The target is a bacterial HTH arsR-type domain-containing protein.

Target sequence: MSTPQPEEIQQVTQMFKMLSDPTRLKILLSLQEGERNVTSIAGEVHMEQSAVSHQLKLLKDNRIIKSERQGKTILYSLDDKHVVDILQKTFEHIHHR

Starting minibinder, the first reference: SEEEELAELKQAANDIDPLLDWFHDKVEEGEVTEEGERDVREIVEWAEEVAERARGEKAEIARDLARKYRALLRLWRAARRARRRRQNQ

Structure prediction before any mutation:
């Protein structure tokens, strides 16, 4: 891997900061099974929809998740397979033994 | 039916912040299409139609949705006008 640019270091640092919150992690885990709207996510993580919506915006702005419009509803999903792999590798690491 | 329409309004109210955020991102990305304007306008018209004929909770939800989407429609139209001026130099 070549030497990262300073900007890339900042981006990676920000990504890990987003992942380091238990609430955001629970939201990301709910999305591993597929697309979800805000109501479904809120029910799965037992949070109020406004709080989930705020967290989803933070995750989206940081390119951890993506959104797609379906009529008057927004469906959220993990941004790409790399985000999925990071989550899975992390859990594999803590389950190692 | 009346129950289905109220459910649709409640779902739209639950999704309002995500949906507004989605459209706002399109404005920031410069993706302010005629199709997008039509979609937002149709939501406004739907919400206004319900607000005019309904009563109580249903009308209140519809009026709130209409207000928020009218503001978005104004933003979208302004962004489209600004983009057209730059392209018509």
């Amino acid at each position: 891997m070549s030497t990262p640019q300073p900007e890339e270091i900042q981006q990676v640092t920000q990504m890990f900061k987003m992942l380091s919150d238990p609430t955001r992690l629970k939201i990301l885990l709910s999305l591993q099974e597929g697309e979800r709207n805000v109501t479904s996510i809120a029910g799965e993580v037992h949070m109020e929809q406004s709080a989930v919506s705020h967290q989803l915006k933070l995750l989206k702005d940081n390119r951890i998740i993506k959104s797609e419009r379906q009529g008057k509803t927004i469906l959220y999903s993990l941004d790409d397979k790399h985000v999925v792999d990071i989550l899975q590798k992390t859990f594999e690491h803590i389950h190692h033994r | 039916s009346e129950e289905e329409e109220l459910a649709e309004l409640k779902q739209a109210a639950n999704d309002i912040d995500p949906l507004l955020d989605w459209f706002h991102d399109k404005v920031e990305e410069g993706e302010v299409t005629e199709e997008g304007e039509r979609d937002v306008r149709e939501i406004v018209e739907w919400a206004e139609e319900v607000a005019e004929r309904a009563r109580g909770e249903k009308a209140e939800i519809a009026r709130d949705l209409a207000r928020k989407y009218r503001a978005l429609l104004r933003l979208w139209r302004a962004a489209r006008r600004a983009r057209r001026r730059r392209q018509n130099q």

All structures and binding outcomes here are predictions from modeled interfaces, not measurements.

Q: In binder helix 1, N14 rests against target Q49, D15 hydrogen-bonds to target T73, and L19 lies against target R69, K72 and I74. How does a variant with N14E, D15Q and L19F fare?

A: Predicted affinity is lower, so the reference stays. E14 and Q15 both hydrogen-bond to target T39, while F19 keeps the leucine's partners. Position 15 lets go of T73, a loss the new bonds may not repay.

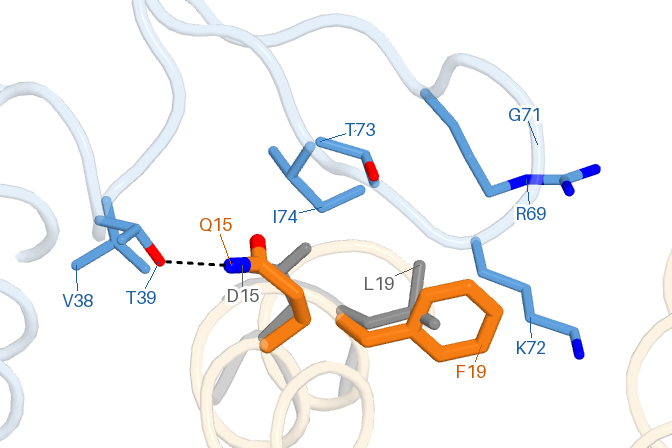
L19F and D15Q, with old side chains gray, new ones orange, and target residues including T39, R69, T73 and I74 blue. In every panel, a dashed line is a polar contact in that particular model; the discussion ignores those that don't recur across predictions.

Q: Binder F23 touches target R69, and W46, in binder helix 2, touches target K72. What follows from F23Y and W46E?

A: The variant has lower predicted affinity and is dropped. It cannot be placed reliably on the target, so no contacts are available to explain why.

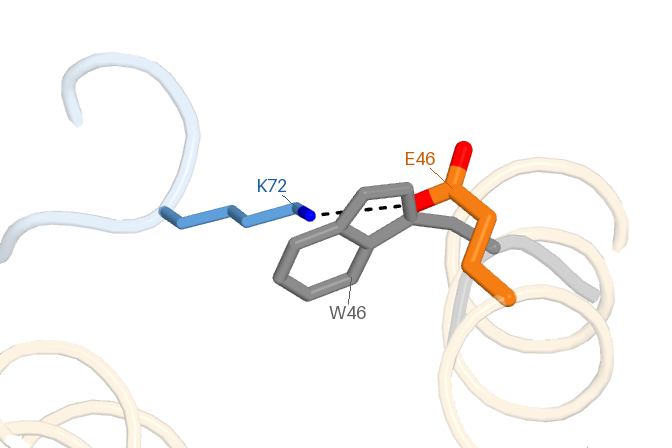
W46E beside target K72.

Q: Binder D21 forms salt bridges with K57 and K60 on a target helix. What if D21G is paired with W46E, replacing the tryptophan against target K72?

A: Predicted affinity is higher, and both swaps enter the reference. G21 makes no lasting contact, while E46 forms a salt bridge with K72. That charge pair may help, or the aspartate may have cost more to strip of water than its bridges returned.

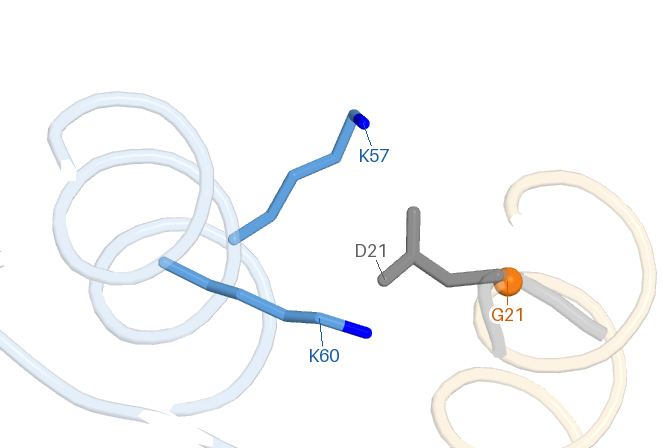
D21G with target K57 and K60.

Q: Binder N14 meets target Q49, D15 bonds to target T73, and I43 in binder helix 2 leans on target K72. What do N14R, D15S and I43G do?

A: They lower predicted affinity and are not kept. R14 makes a backbone hydrogen bond with Q49, but S15 only grazes K72 and G43 has no stable partner. Binder Q11 also loses its bond to target T39, and binder D39 its packing on target R69. The smaller side chains probably leave this region less supported.

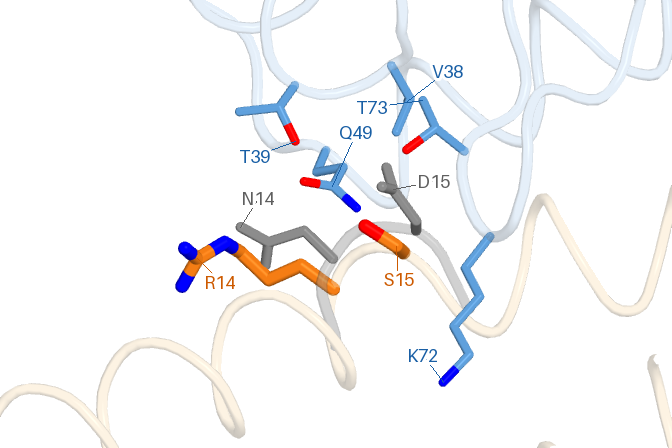
N14R and D15S near target T39, Q49, K72 and T73.

Q: Binder L19 sits against target R69 and K72, W22 covers target R69 and I74, and K58 in binder helix 3 has no regular target contact. How do L19Q, W22Y and K58R compare?

A: Predicted affinity is much lower, and the reference holds. Q19 hydrogen-bonds to R69, Y22 also reaches target S67 and E68, and R58 stays unengaged. The binder shifts, gaining contacts with target S50, S53 and K57 but losing ones with T39, Q49 and T73. A polar residue at 19 may unsettle the original fit.

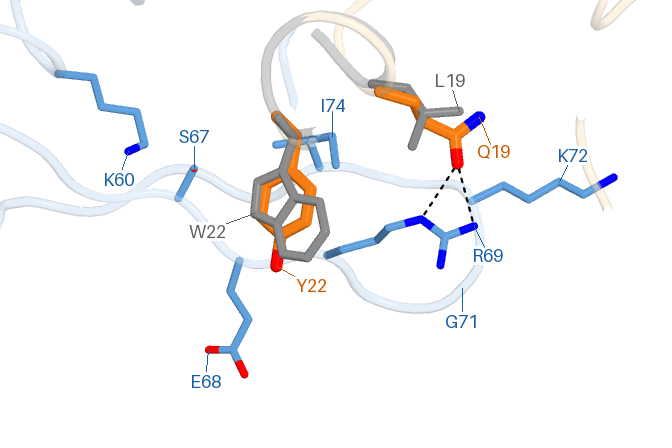
W22Y and L19Q among target S67, E68, R69, K72 and I74.

Q: Binder L19 contacts target R69 and K72, G21 lacks a partner, and E46 pairs with target K72. What comes of L19M, G21F and E46W?

A: Higher predicted affinity makes this variant the reference. M19 lies along target R69, K72 and I74, and F21 settles against target S53 and K57. The restored W46 packs against K72, which gains a salt bridge with binder E8. Added nonpolar contact, including with the lysines' carbon chains, plausibly explains the gain.

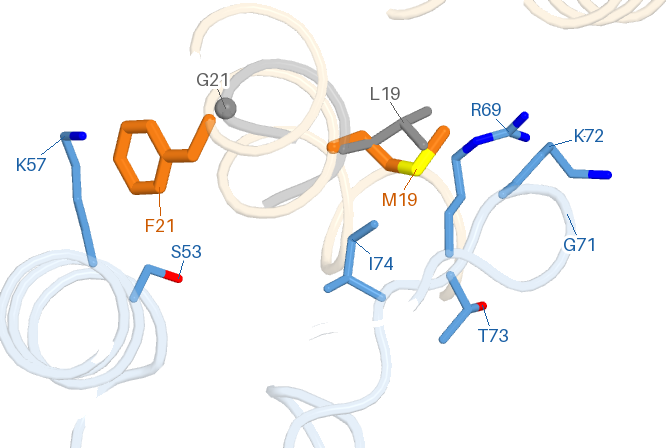
L19M and G21F with target S53, K57, R69, K72 and I74.

Q: Binder N14 now hydrogen-bonds to target Q49, while I43 and W46 both touch target K72. What is the effect of N14K, I43L and W46F?

A: Predicted affinity comes out lower, leaving the reference in place. K14 still meets Q49, with a backbone hydrogen bond, and L43 and F46 still meet K72. Such similar contacts do not explain the decline.

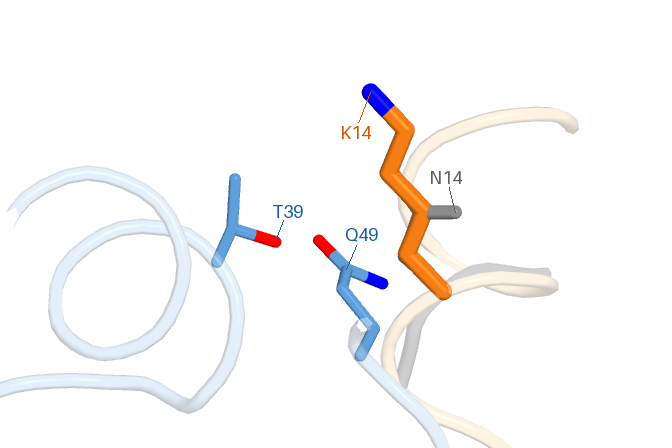
N14K beside target T39 and Q49.

Q: Binder A12 touches target K72, D15 bonds to target T73, and F23 rests on target R69. How does a variant with A12Y, D15T and F23Y do?

A: Its predicted affinity is far lower, and it is discarded. No dependable bound arrangement emerges. The earlier variant with F23Y had the same problem, which casts suspicion on the added hydroxyl, though a bulky Y12 could also crowd K72.

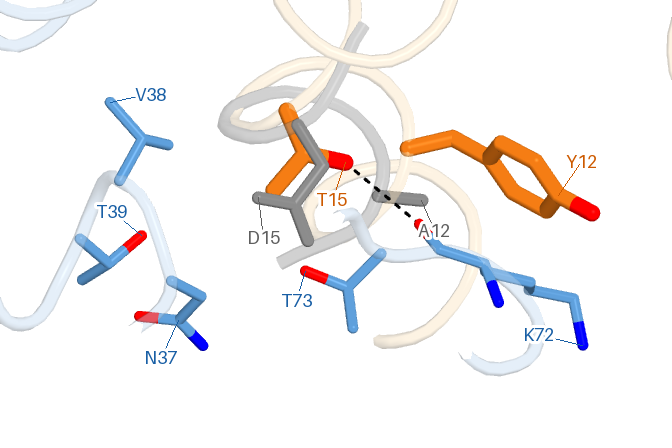
D15T and A12Y near target N37, T39, K72 and T73.

Q: Binder D17 grazes target S53, P18 nestles against target V38, I74 and Y76, and M19 spans target R69, K72 and I74. What happens with D17E, P18E and M19Q?

A: Predicted affinity is much lower, so none is kept. The binding pose is too uncertain to assign contacts. A charge facing the largely nonpolar patch at position 18 is a likely burden, and Q19 may add to it.

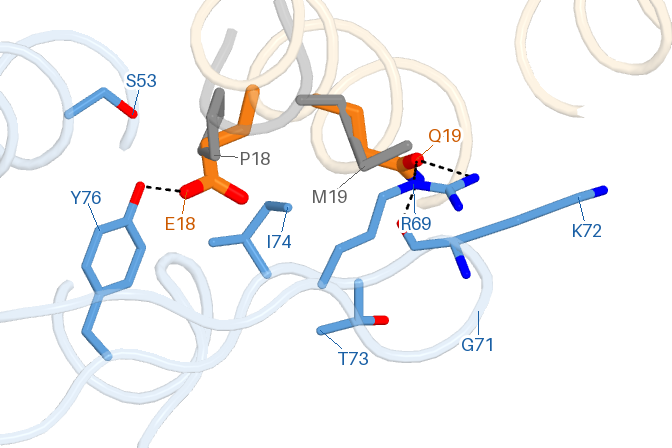
M19Q and P18E with target R69, K72, I74 and Y76.

Q: Binder D17 only brushes target S53, W22 lies on target R69 and I74, and I43 meets target K72. What about D17L, W22F and I43L?

A: Predicted affinity is higher, and all three carry forward. L17 packs against target S50 and S53, F22 covers target S67, E68, R69 and I74, and L43 keeps K72. Binder D15 moves its hydrogen bond from target T73 to the I74 backbone. Leucine may cover the target helix better, and the smaller ring may suit the strands, but their contributions are not separated.

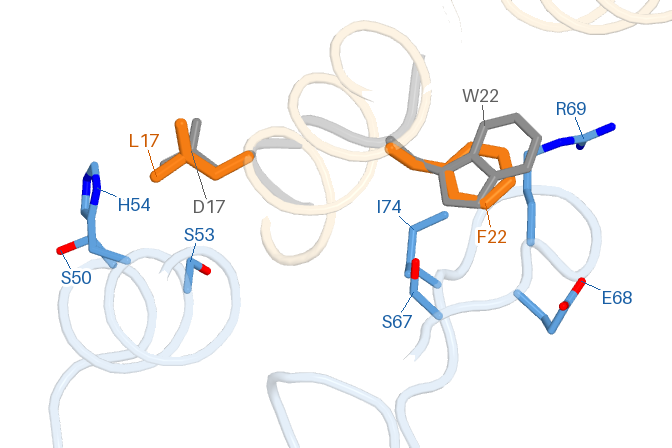
W22F and D17L with target S50, S53, S67, E68, R69 and I74.

Q: Binder N14 touches target Q49, F21 lies on target S53, H54 and K57, and F22 covers target S67, E68, R69 and I74. Where do N14L, F21Y and F22M lead?

A: To much lower predicted affinity, and the reference is retained. L14 and M22 keep the same neighbors, Y21 loses H54, and binder D15 bonds to target T73 again. These modest changes do not clearly account for so large a drop.

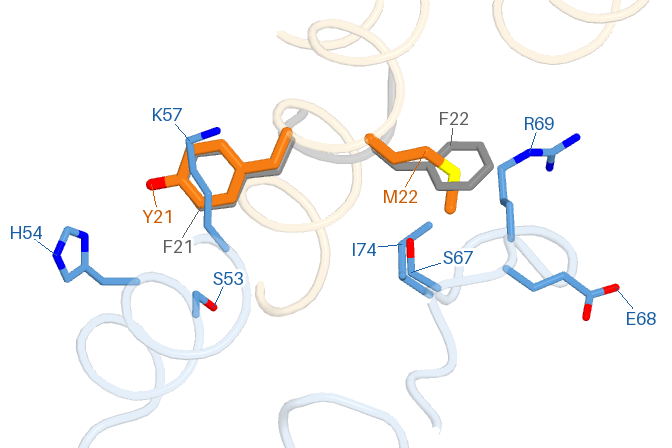
F22M and F21Y facing target S53, H54, K57, R69 and I74.

Q: Binder D15 touches target T73 and bonds to the backbone of target I74, while R85 in binder helix 3 has no lasting target contact. What do D15N and R85A bring?

A: Predicted affinity is about the same, and the reference stays. N15 reproduces the aspartate's contacts, and A85 remains unengaged. The negative charge at 15 appears dispensable.

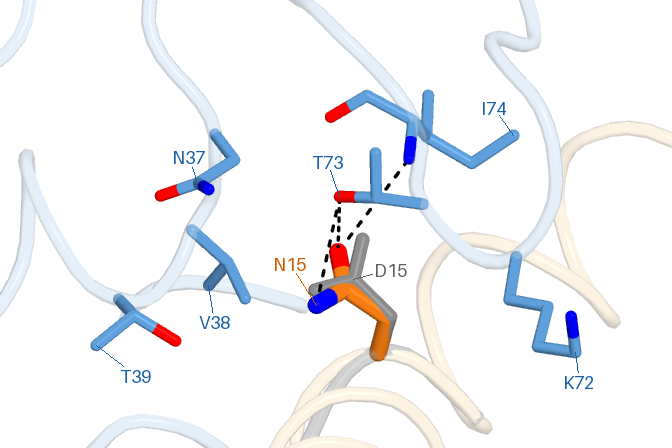
D15N near target V38, T39, T73 and I74.

Q: Binder E8 forms a salt bridge with target K72, L17 covers target S50 and S53, and M19 contacts target R69, K72, T73 and I74. How do E8Q, L17N and M19T fare?

A: With lower predicted affinity, this variant is set aside. Q8 disengages, N17 and T19 only skim the target, and binder A12 loses K72. Both the missing charge pair and the thinner packing probably contribute.

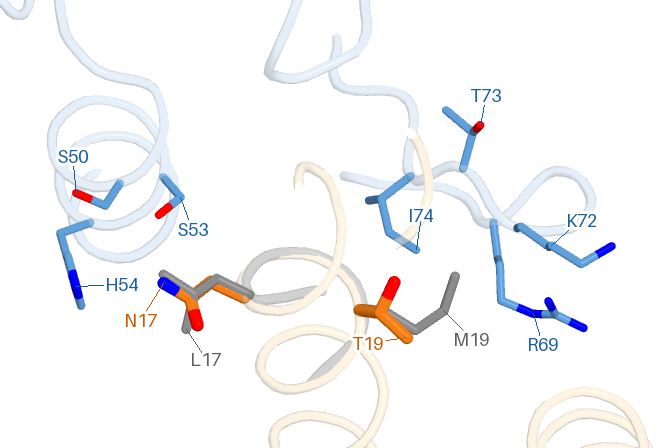
M19T and L17N with target S50, S53, H54, K72 and I74.

Q: Binder D15 bonds to the backbone of target I74, L17 meets target S50 and S53, and F21 meets target S53, H54 and K57. What results from D15M, L17H and F21Q?

A: Predicted affinity is far lower, and the reference stands. M15 touches target N37, V38 and T73 but lacks the hydrogen bond. H17 has no stable contact, Q21 hardly reaches K57, and binder P18 loses target S53 and Y76. Lost nonpolar cover on the target helix is a plausible cause.

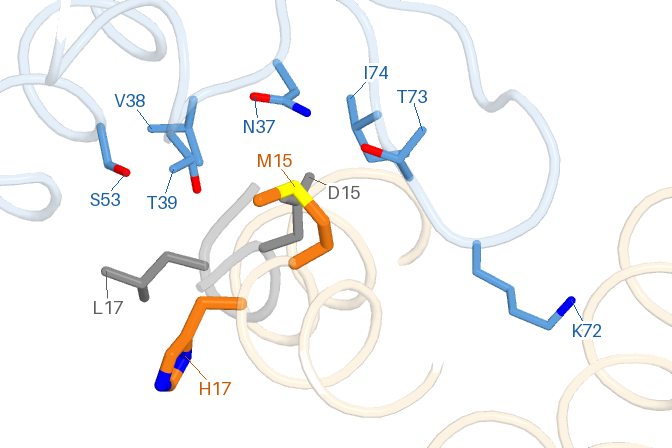
D15M and L17H among target N37, V38, S53, T73 and I74.

Q: Binder D15 engages target T73 and I74, F23 touches target R69, and L43 touches target K72. What is the outcome of D15S, F23L and L43M?

A: Predicted affinity is essentially unchanged, and the swaps are not adopted. S15 hydrogen-bonds to T73, and M43 picks up R69 as L23 leaves it, perhaps compensating. Serine thus seems tolerable at 15 when it finds a bond, which it did not in the earlier D15S variant.

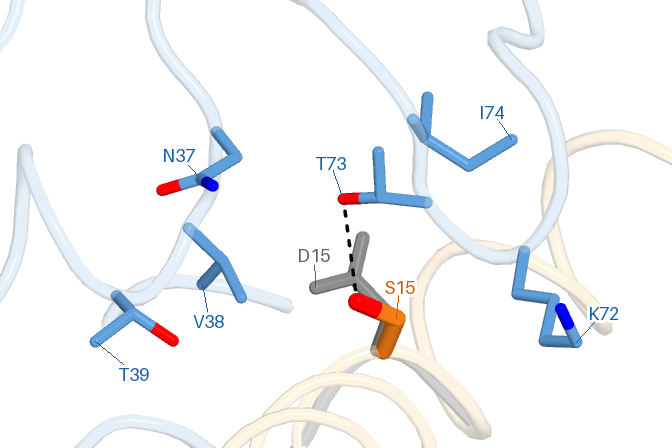
D15S near target T39, K72, T73 and I74.

Q: Binder F21 lies on target S53, H54 and K57, and F22 on the target strands around R69 and I74. What do F21Y and F22M do with N14 left in place?

A: Predicted affinity is much lower, so this pair suffices for a large drop without N14L, and it is not kept. Y21 loses H54, M22 keeps the ring's partners, and binder P18 loses S53. Binder D15 trades its I74 bond for target T73, and N14 gains one to target T39. The hydroxyl at 21 or the loss of a flat ring at 22 may disturb the fit, but neither is tested alone.

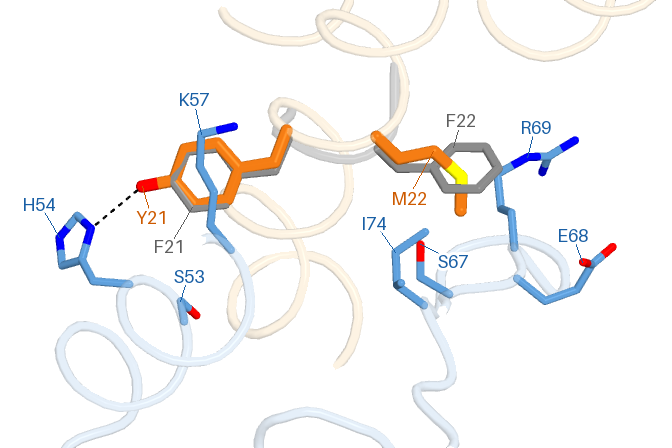
F22M and F21Y with target S53, H54, K57, S67, R69 and I74.

The best design carries D17L, L19M, D21F, W22F and I43L relative to the start. Its predicted affinity is much higher, and its interface is modeled with confidence.

Final sequence: SEEEELAELKQAANDILPMLFFFHDKVEEGEVTEEGERDVRELVEWAEEVAERARGEKAEIARDLARKYRALLRLWRAARRARRRRQNQ

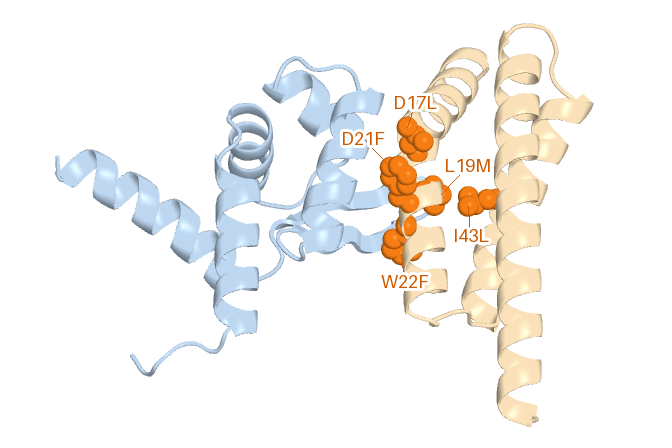
The final complex, with the target pale blue, the binder pale orange, and side chains that differ from the start as orange spheres.

The predictions favor a largely nonpolar face on binder helix 1. Leucine at 17 and phenylalanine at 21 cover the target helix from S50 to K57, and proline at 18 fits against target V38, I74 and Y76. Methionine at 19 and phenylalanine at 22 lie on the target strands around R69 and I74. Position 15 suits a short hydrogen-bonding side chain such as aspartate, asparagine or, in some settings, serine.

Around this core, target K72 takes a salt bridge from binder E8 and packing from binder A12, L43 and W46. Binder D39 pairs with target R69, and binder D25 with target K57 and K60.

The predictions disfavor polar or charged replacements at 17, 18, 19 and 21, tyrosine at 23, and F21Y together with F22M. Every variant replacing N14 also has lower predicted affinity. Because all swaps come in groups, these preferences for single positions remain inferences.